The target was the XRCC1_N domain-containing protein from Schistosoma.

Target sequence: MPHKLPFRVVYVSSQDEHFPATELNHHHPGTKGWISTRFCSYPQQLILSLEAKASFRKIQLLCHQYLIASKIEFFVGDTPDDEMEHFKNARYTRLGYVALSDNQATEYKARELKSVHIDASGSYIQLFLYKNHPNNLNLYSQVGIVAINLIGDFIDKNGQSDSDDSPVGLFRYVILF

Starting minibinder sequence: MKFIFHGPGNMVLEVEANSLEEAMEKAYEELKDFISSEDEIELAPPENLTEEELKKFKEIMSR

The two are predicted to dock like this:
């Protein structure tokens, strides 16, 4: 059964002094989250590293109220067997993208929890965050993410999922991408 | 059918489901890592309701 996978941020393209990308290592809505630097270039980039190869089923994003990327593009990374394990040596395969709501309908008060269903394996997740939605609260053209959860299972050396929490012989719901 | 749920800290979640019961199960599964109990999840009124429908929705939710 897929479960929350620990990760660490190993790369970020920019960060505000008070909202560093390491805040994303805390999987709690009470954290401050990450915010890009003011007037940053686009797209902004994050790379998340897992301790081992995993099979990913879902990415959850807790969005900022008004520092919202117009879209986020996702890649999965895996290091070739003949190279040293490192995010710079990984080969990234595009998974797709999601468009994010501009949040105007809630008067910029809501923090949307966006769930992205995926079916991929690797040791890294790479995000590209595109130009922010314009609004009167985002004075400095920034983007941010309050929290990220990765959902899936770690894969052992034989390529099998290492999850053993699944009910025996019965799955009431199968989520396909 | 789309359902909108609210959580703590102004969290908002949209789920698609064929019934309210299914929607609540999905909302809990998405929100469980961010909440202490199911009581922190609140169903929002559907968008595009007439005044009469919104009034009825509020009566149902006030029980």
């Amino acid at each position: 059964m897929p479960h929350k996978l620990p990760f660490r941020v190993v790369y970020v393209s920019s960060q505000d002094e008070h909202f560093p990308a390491t805040e994303l290592n805390h999987h709690h809505p009470g954290t401050k989250g990450w915010i890009s630097t003011r007037f940053c270039s686009y797209p902004q980039q994050l790379i998340l590293s897992l301790e081992a190869k995993a099979s990913f089923r879902k990415i959850q994003l807790l969005c900022h109220q008004y520092l919202i990327a117009s879209k986020i593009e996702f890649f999965v990374g895996d290091t070739p067997d003949d190279e040293m394990e490192h995010f710079k040596n990984a080969r990234y395969t595009r998974l797709g993208y999601v468009a994010l709501s501009d949040n105007q309908a809630t008067e910029y008060k809501a923090r949307e929890l966006k769930s992205v269903h995926i079916d991929a394996s690797g040791s890294y997740i790479q995000l590209f965050l595109y130009k922010n939605h314009p609004n009167n609260l985002n004075l400095y053209s920034q983007v941010g993410i309050v929290a990220i959860n990765l959902i899936g299972d770690f894969i052992d050396k034989n390529g099998q999922s290492d999850s053993d929490d699944s009910p025996v012989g019965l799955f009431r719901y199968v989520i396909l991408f | 059918m789309k359902f909108i749920f609210h959580g703590p800290g102004n969290m908002v979640l949209e789920v698609e489901a064929n019934s309210l019961e299914e929607a609540m199960e999905k909302a809990y599964e998405e929100l469980k890592d961010f909440i202490s109990s199911e009581d922190e999840i609140e169903l929002a009124p559907p968008e595009n309701l007439t005044e009469e429908e919104l009034k009825k929705f509020k009566e149902i939710m006030s029980r």

All structures described here were predicted, and every outcome was computed from their interfaces rather than measured.

## Mutant 1: G9Y

The G9Y variant was predicted to bind the target better than the starting sequence. G9, in a binder loop, had offered only a backbone hydrogen bond to target R111. Tyrosine preserved that bond and laid its ring against the target loop formed by H28, P29 and G30, probably burying surface that glycine could not reach. Elsewhere, binder V12 gained contact with target E112, and binder D33 formed a salt bridge with target K58. This mutant became the parent sequence.

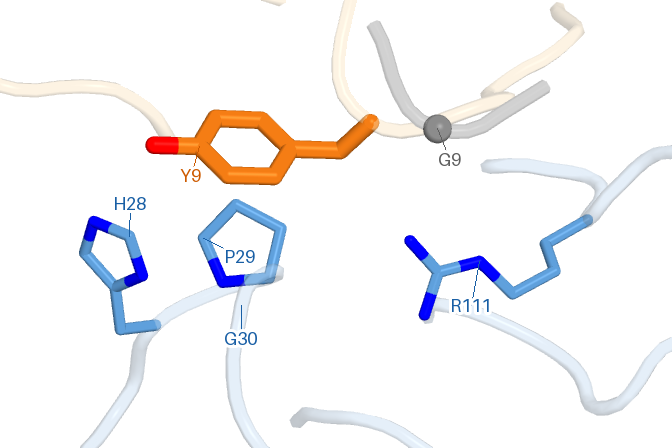
G9Y beside target H28, P29, G30 and R111, with the old residue in gray, the new side chain in orange and target residues in blue. Each close-up shows one of several predicted models, with close polar atoms joined by dashes; only those that persist from model to model count as bonds in the text.

## Mutant 2: M11Q/E30L

With M11Q/E30L, the binder was expected to engage the target far less readily, and no reliable complex was obtained. In the parent sequence, M11 on the second strand lay against target P29, L62 and L113. E30, on the first helix, formed a salt bridge with target K58 and hydrogen bonds with Q60 and S115. The substitutions put a polar amide on a hydrophobic patch and a hydrocarbon among polar partners, and either mismatch could have been responsible. Neither was retained.

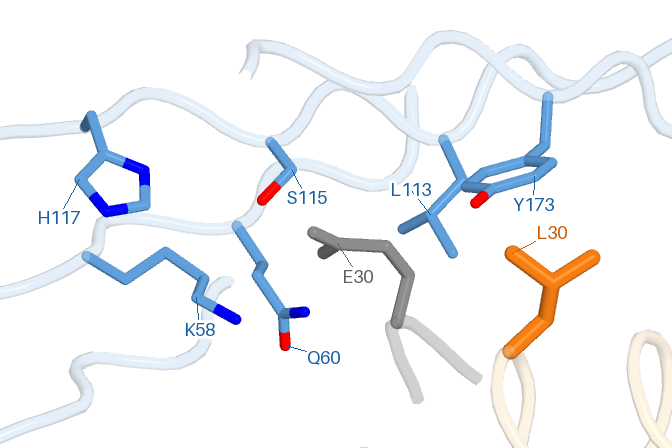
E30L with target K58, Q60, L113, S115, H117 and Y173.

## Mutant 3: Y9F/E30N/F34L

Against the parent sequence, Y9F/E30N/F34L was computed to be far worse, and its position on the target was uncertain. Y9F removed the hydroxyl from the ring beside target H28, P29 and G30. E30N shortened and neutralized the partner of target K58. F34L shrank a helix side chain that had touched target H28, P29, Q60, L62, L113, A147 and N149. Loss of the salt bridge was a plausible cause, but the effects could not be separated, and the mutant was discarded.

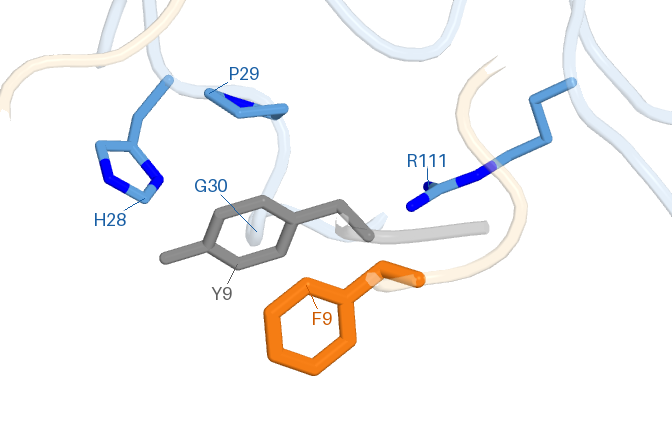
Y9F, laid onto the pose of the parent sequence, with target H28, P29, G30 and R111.

## Mutant 4: M11Y

The M11Y variant was predicted to bind the target much more weakly, with no dependable binding mode. The flexible, nonpolar methionine had fitted against target P29, L62 and L113. A rigid ring ending in a hydroxyl was probably too bulky or too polar for that space. As this was the only substitution, the result showed that position 11 was sensitive in its own right. Methionine was kept.

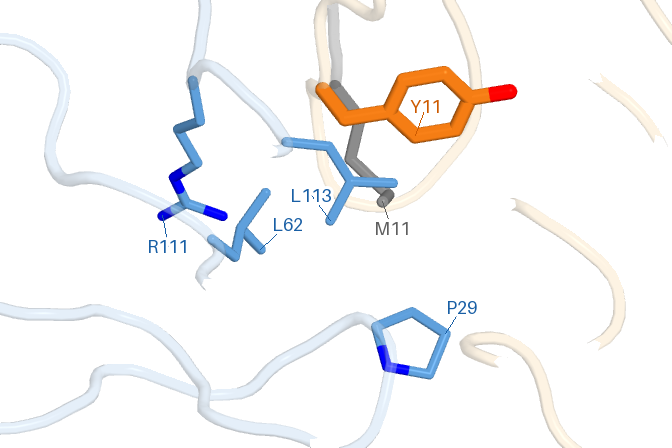
M11Y with target P29, L62, R111 and L113.

## Mutant 5: L13R/D33L

Carrying L13R/D33L, the binder was expected to associate less readily. L13, on the second strand, had only grazed target L113, whereas arginine rested against it and donated a hydrogen bond to its backbone. On the helix, L33 retained the backbone hydrogen bond to target N149 and the contact with I151, but lost the salt bridge that aspartate had made with K58. Binder E14 also came near the similarly charged target E112. These electrostatic costs may have outweighed the new contacts, and the parent sequence stood.

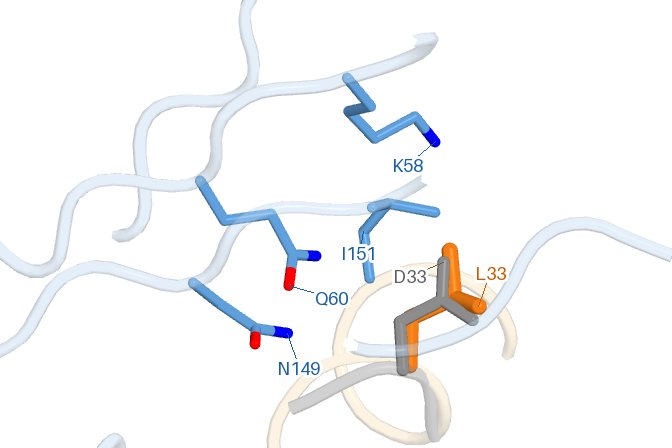
D33L with target K58, Q60, N149 and I151.

## Mutant 6: F34L

Relative to the parent sequence, F34L improved the predicted binding. Leucine kept the backbone hydrogen bond to target K4 and the packing against P29, L113 and N149, while giving up the ring's contacts with H28, Q60, L62 and A147. The smaller side chain may have eased crowding, although the contacts alone did not explain the gain. The result also suggested that mutant 3 had suffered from its other substitutions. F34L was carried forward.

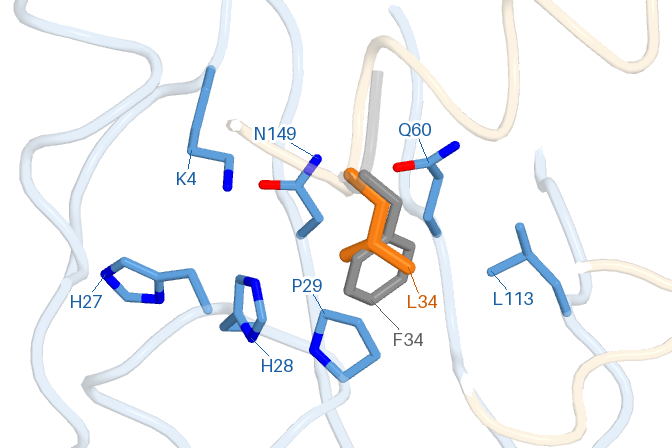
F34L with target K4, H27, H28, P29, Q60, L113 and N149.

## Mutant 7: Y9H/E30Q

The Y9H/E30Q variant was predicted to bind far worse and could not be placed reliably on the target. Histidine offered a smaller, more polar ring to target H28, P29 and G30. Glutamine preserved the length of E30 and could in principle still hydrogen bond with target Q60 and S115, but lacked the charge to pair with K58. This pointed to a need for the carboxylate, though Y9H may have contributed. Both substitutions were dropped.

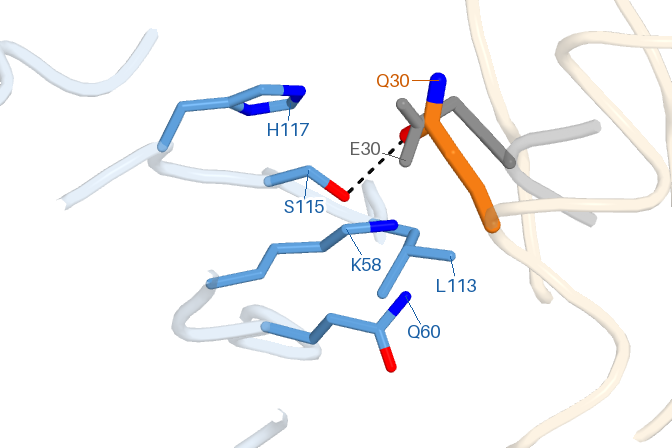
E30Q with target K58, Q60, L113, S115 and H117.

## Mutant 8: H6Y

After H6Y, the modelled binder took up the target less readily. H6, on the first strand, had made no persistent contact, while tyrosine reached target T106 and A110. However, binder N10 lost a hydrogen bond to the backbone of target K109, binder E30 no longer packed against target K58, and binder L34 lost its backbone bond to target K4. The larger ring appeared to gain a peripheral contact by unsettling the existing interface, and it was not adopted.

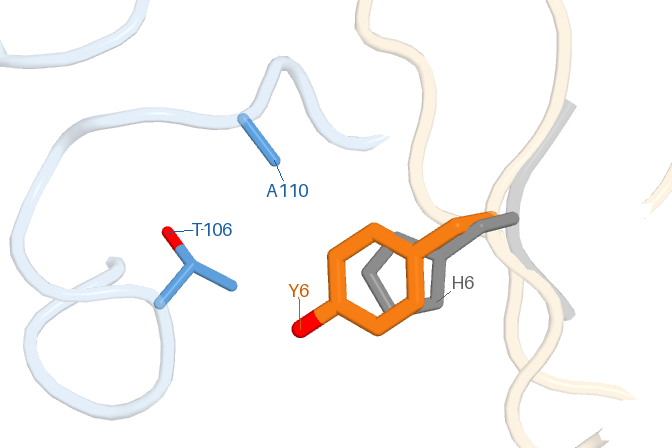
H6Y with target T106 and A110.

## Mutant 9: E29K/L31M

Compared with the parent sequence, E29K/L31M was computed to be the better binder. On the first helix, E29 had lacked a lasting contact, and lysine brought a positive charge near target K58, which would ordinarily be unfavorable. M31, like the leucine before it, only brushed target L113. Binder L34 gained a backbone hydrogen bond to target Q60 and contact with L62, while binder M11 lost contact with target P29 and L62, and binder N10 lost its bond to target K109. These mixed changes gave no clear reason for the improvement. The pair entered the parent sequence together.

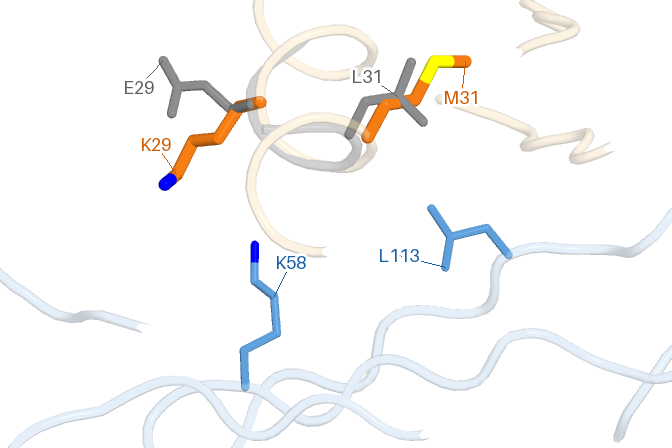
L31M and E29K with target K58 and L113.

## Mutant 10: H6Y

In this new background, the H6Y variant was predicted to bind much worse. Neither histidine nor tyrosine held a stable contact with the target, and the binder shifted position. Binder M11 gained contact with target L62, and binder L13 with target L113, without offsetting the loss. Tyrosine had now been unfavorable in two backgrounds, perhaps because it disturbed how the binder sat on the target. H6 was retained.

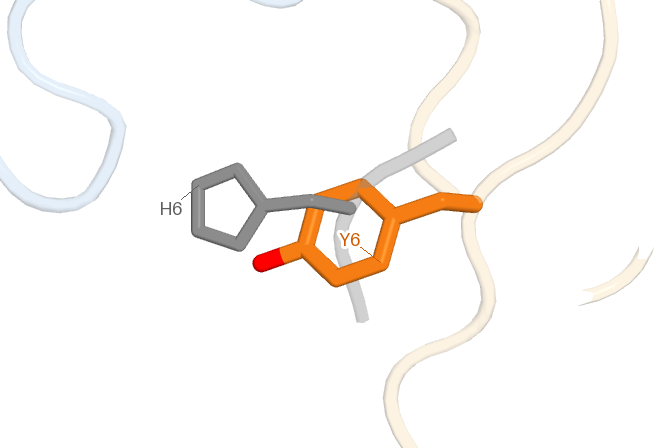
H6Y, with no target residue near enough to be drawn.

## Mutant 11: S37D

With S37D, the binder was expected to bind the target less readily. This position lay in the loop after the first helix, and neither serine nor aspartate made a sustained contact with the target. The interface therefore offered no explanation for the decline, and the parent sequence was unchanged.

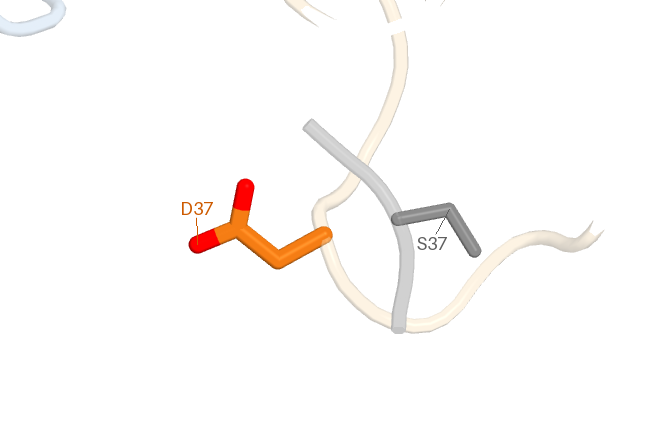
S37D, with no target residue within drawing distance.

## Mutant 12: Y9W/L13E/L34Q

Set against the parent sequence, Y9W/L13E/L34Q was far worse in predicted binding and yielded no trustworthy complex. Tryptophan enlarged the ring beside target H28, P29 and G30, and glutamate introduced a charge next to the nonpolar target L113. Glutamine replaced a leucine that had lain against target P29, L62, L113 and N149. Added polarity around this largely hydrophobic patch was a likely cost, but no single substitution could be blamed. None was kept.

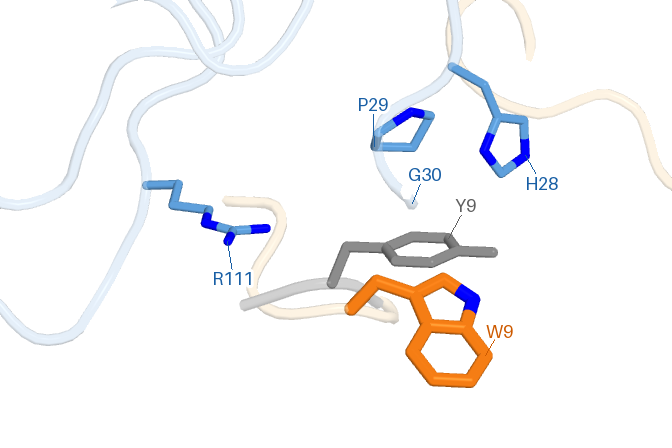
Y9W, superimposed on the pose of the parent sequence, with target H28, P29, G30 and R111.

## Mutant 13: E30Y

The E30Y variant was predicted to bind the target far worse, again without a well-defined complex. Tyrosine could not reproduce the salt bridge with target K58, and its bulky ring was probably ill suited to the hydrogen bonds with Q60 and S115. This substitution isolated position 30 and supported the inference that losing the glutamate had also harmed mutants 2, 3 and 7. E30 remained in place.

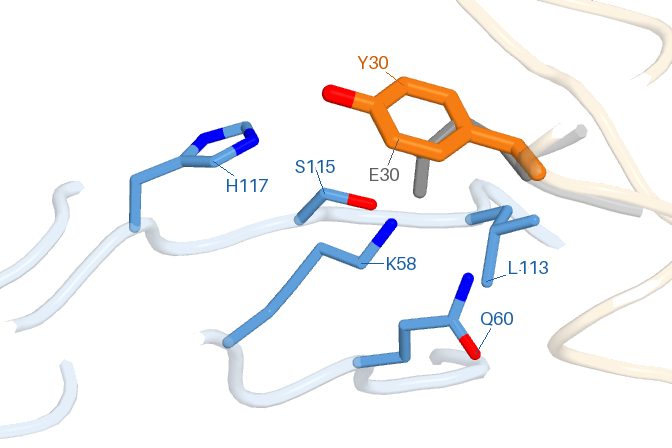
E30Y, laid onto the pose of the parent sequence, with target K58, Q60, L113, S115 and H117.

## Mutant 14: S36P/S37D/P46G

Bearing S36P/S37D/P46G, the binder was expected to engage the target more readily. All three positions were in loops. S36 had only skimmed target K4, whereas proline settled against target H28 and may have stiffened its own loop. Positions 37 and 46 had no consistent target contact before or after. Binder M11 gained packing against target L62 and L113, and binder L13 against L113, while binder L34 lost contact with both. Because S37D alone had been unfavorable, the gain probably arose from the other substitutions or from the combination. All three were carried forward.

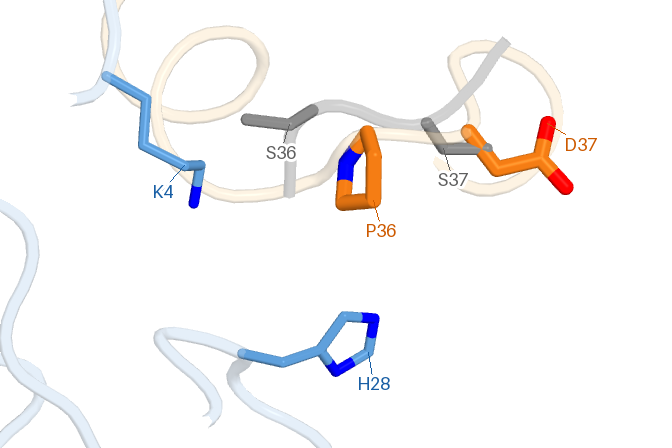
S36P and S37D with target K4 and H28.

## Mutant 15: L13V

L13V and the parent sequence were about equivalent in computed binding. Leucine had packed against target L113, which the shorter valine scarcely reached. That contact seemed to contribute little, or its loss was offset by valine's preference for strands. Leucine was retained.

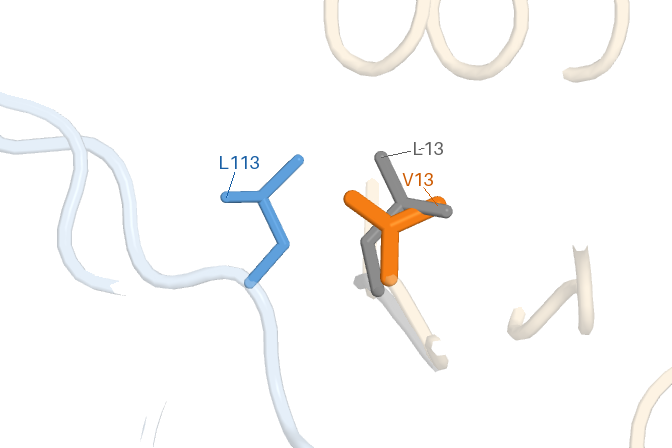
L13V with target L113.

## Mutant 16: V12D/E30S/D33S

The V12D/E30S/D33S variant was predicted to bind much worse, and no credible arrangement with the target emerged. V12 had rested against target A110 and E112 while pairing its backbone with R111 and L113. Aspartate, which favors strands poorly, would have placed a negative charge beside target E112. The serines removed the helix's salt bridges to target K58. Any of these changes could have contributed, and the mutant was set aside.

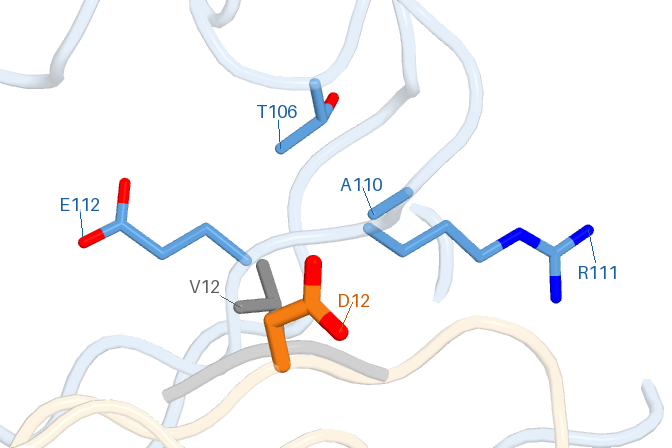
V12D, superimposed on the pose of the parent sequence, with target T106, A110, R111 and E112.

## Features favored by the target

The best design was mutant 14, which differed from the start by G9Y/E29K/L31M/F34L/S36P/S37D/P46G. It was predicted to bind far better than the starting sequence, with a confidently modelled interface.

Final sequence: MKFIFHGPYNMVLEVEANSLEEAMEKAYKEMKDLIPDEDEIELAPGENLTEEELKKFKEIMSR

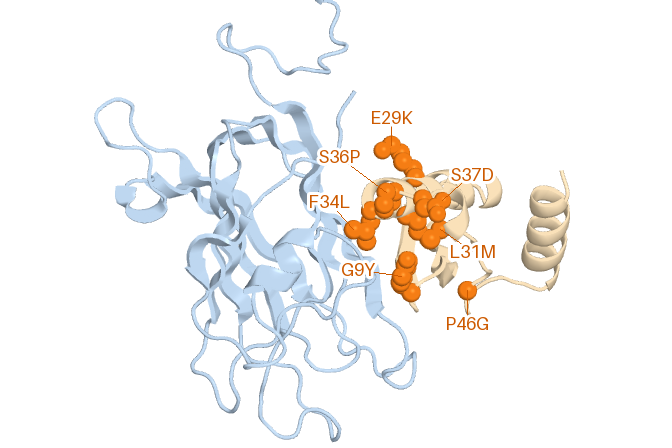
The final complex, with the target in pale blue, the binder in pale orange and side chains that differ from the start as orange spheres.

The predictions favored a binder whose N10 and V12 paired backbone to backbone with the target strand at R111 and L113. Beside this pairing, they favored a flexible hydrophobic M11 against target P29, L62 and L113, and a small aliphatic residue at position 13, where leucine and valine served about equally. On the helix, glutamate at position 30 was the most consistent preference, meeting target K58, Q60 and S115, with D33 probably reinforcing the attraction to K58. The target loop from H28 to G30 was best covered by tyrosine at binder position 9 and leucine rather than phenylalanine at 34, with a possible contribution from proline at 36.

The predictions disfavored tyrosine at binder positions 6, 11 and 30, and S37D on its own. Removing the charge of D33, placing polar residues at 11, 12, 13 or 34, and exchanging Y9 for other rings also accompanied losses, although these were tested only in combination. Additional contacts did not reliably help, and the predictions favored designs that preserved the strand pairing, the hydrophobic patch and the acidic partners of target K58.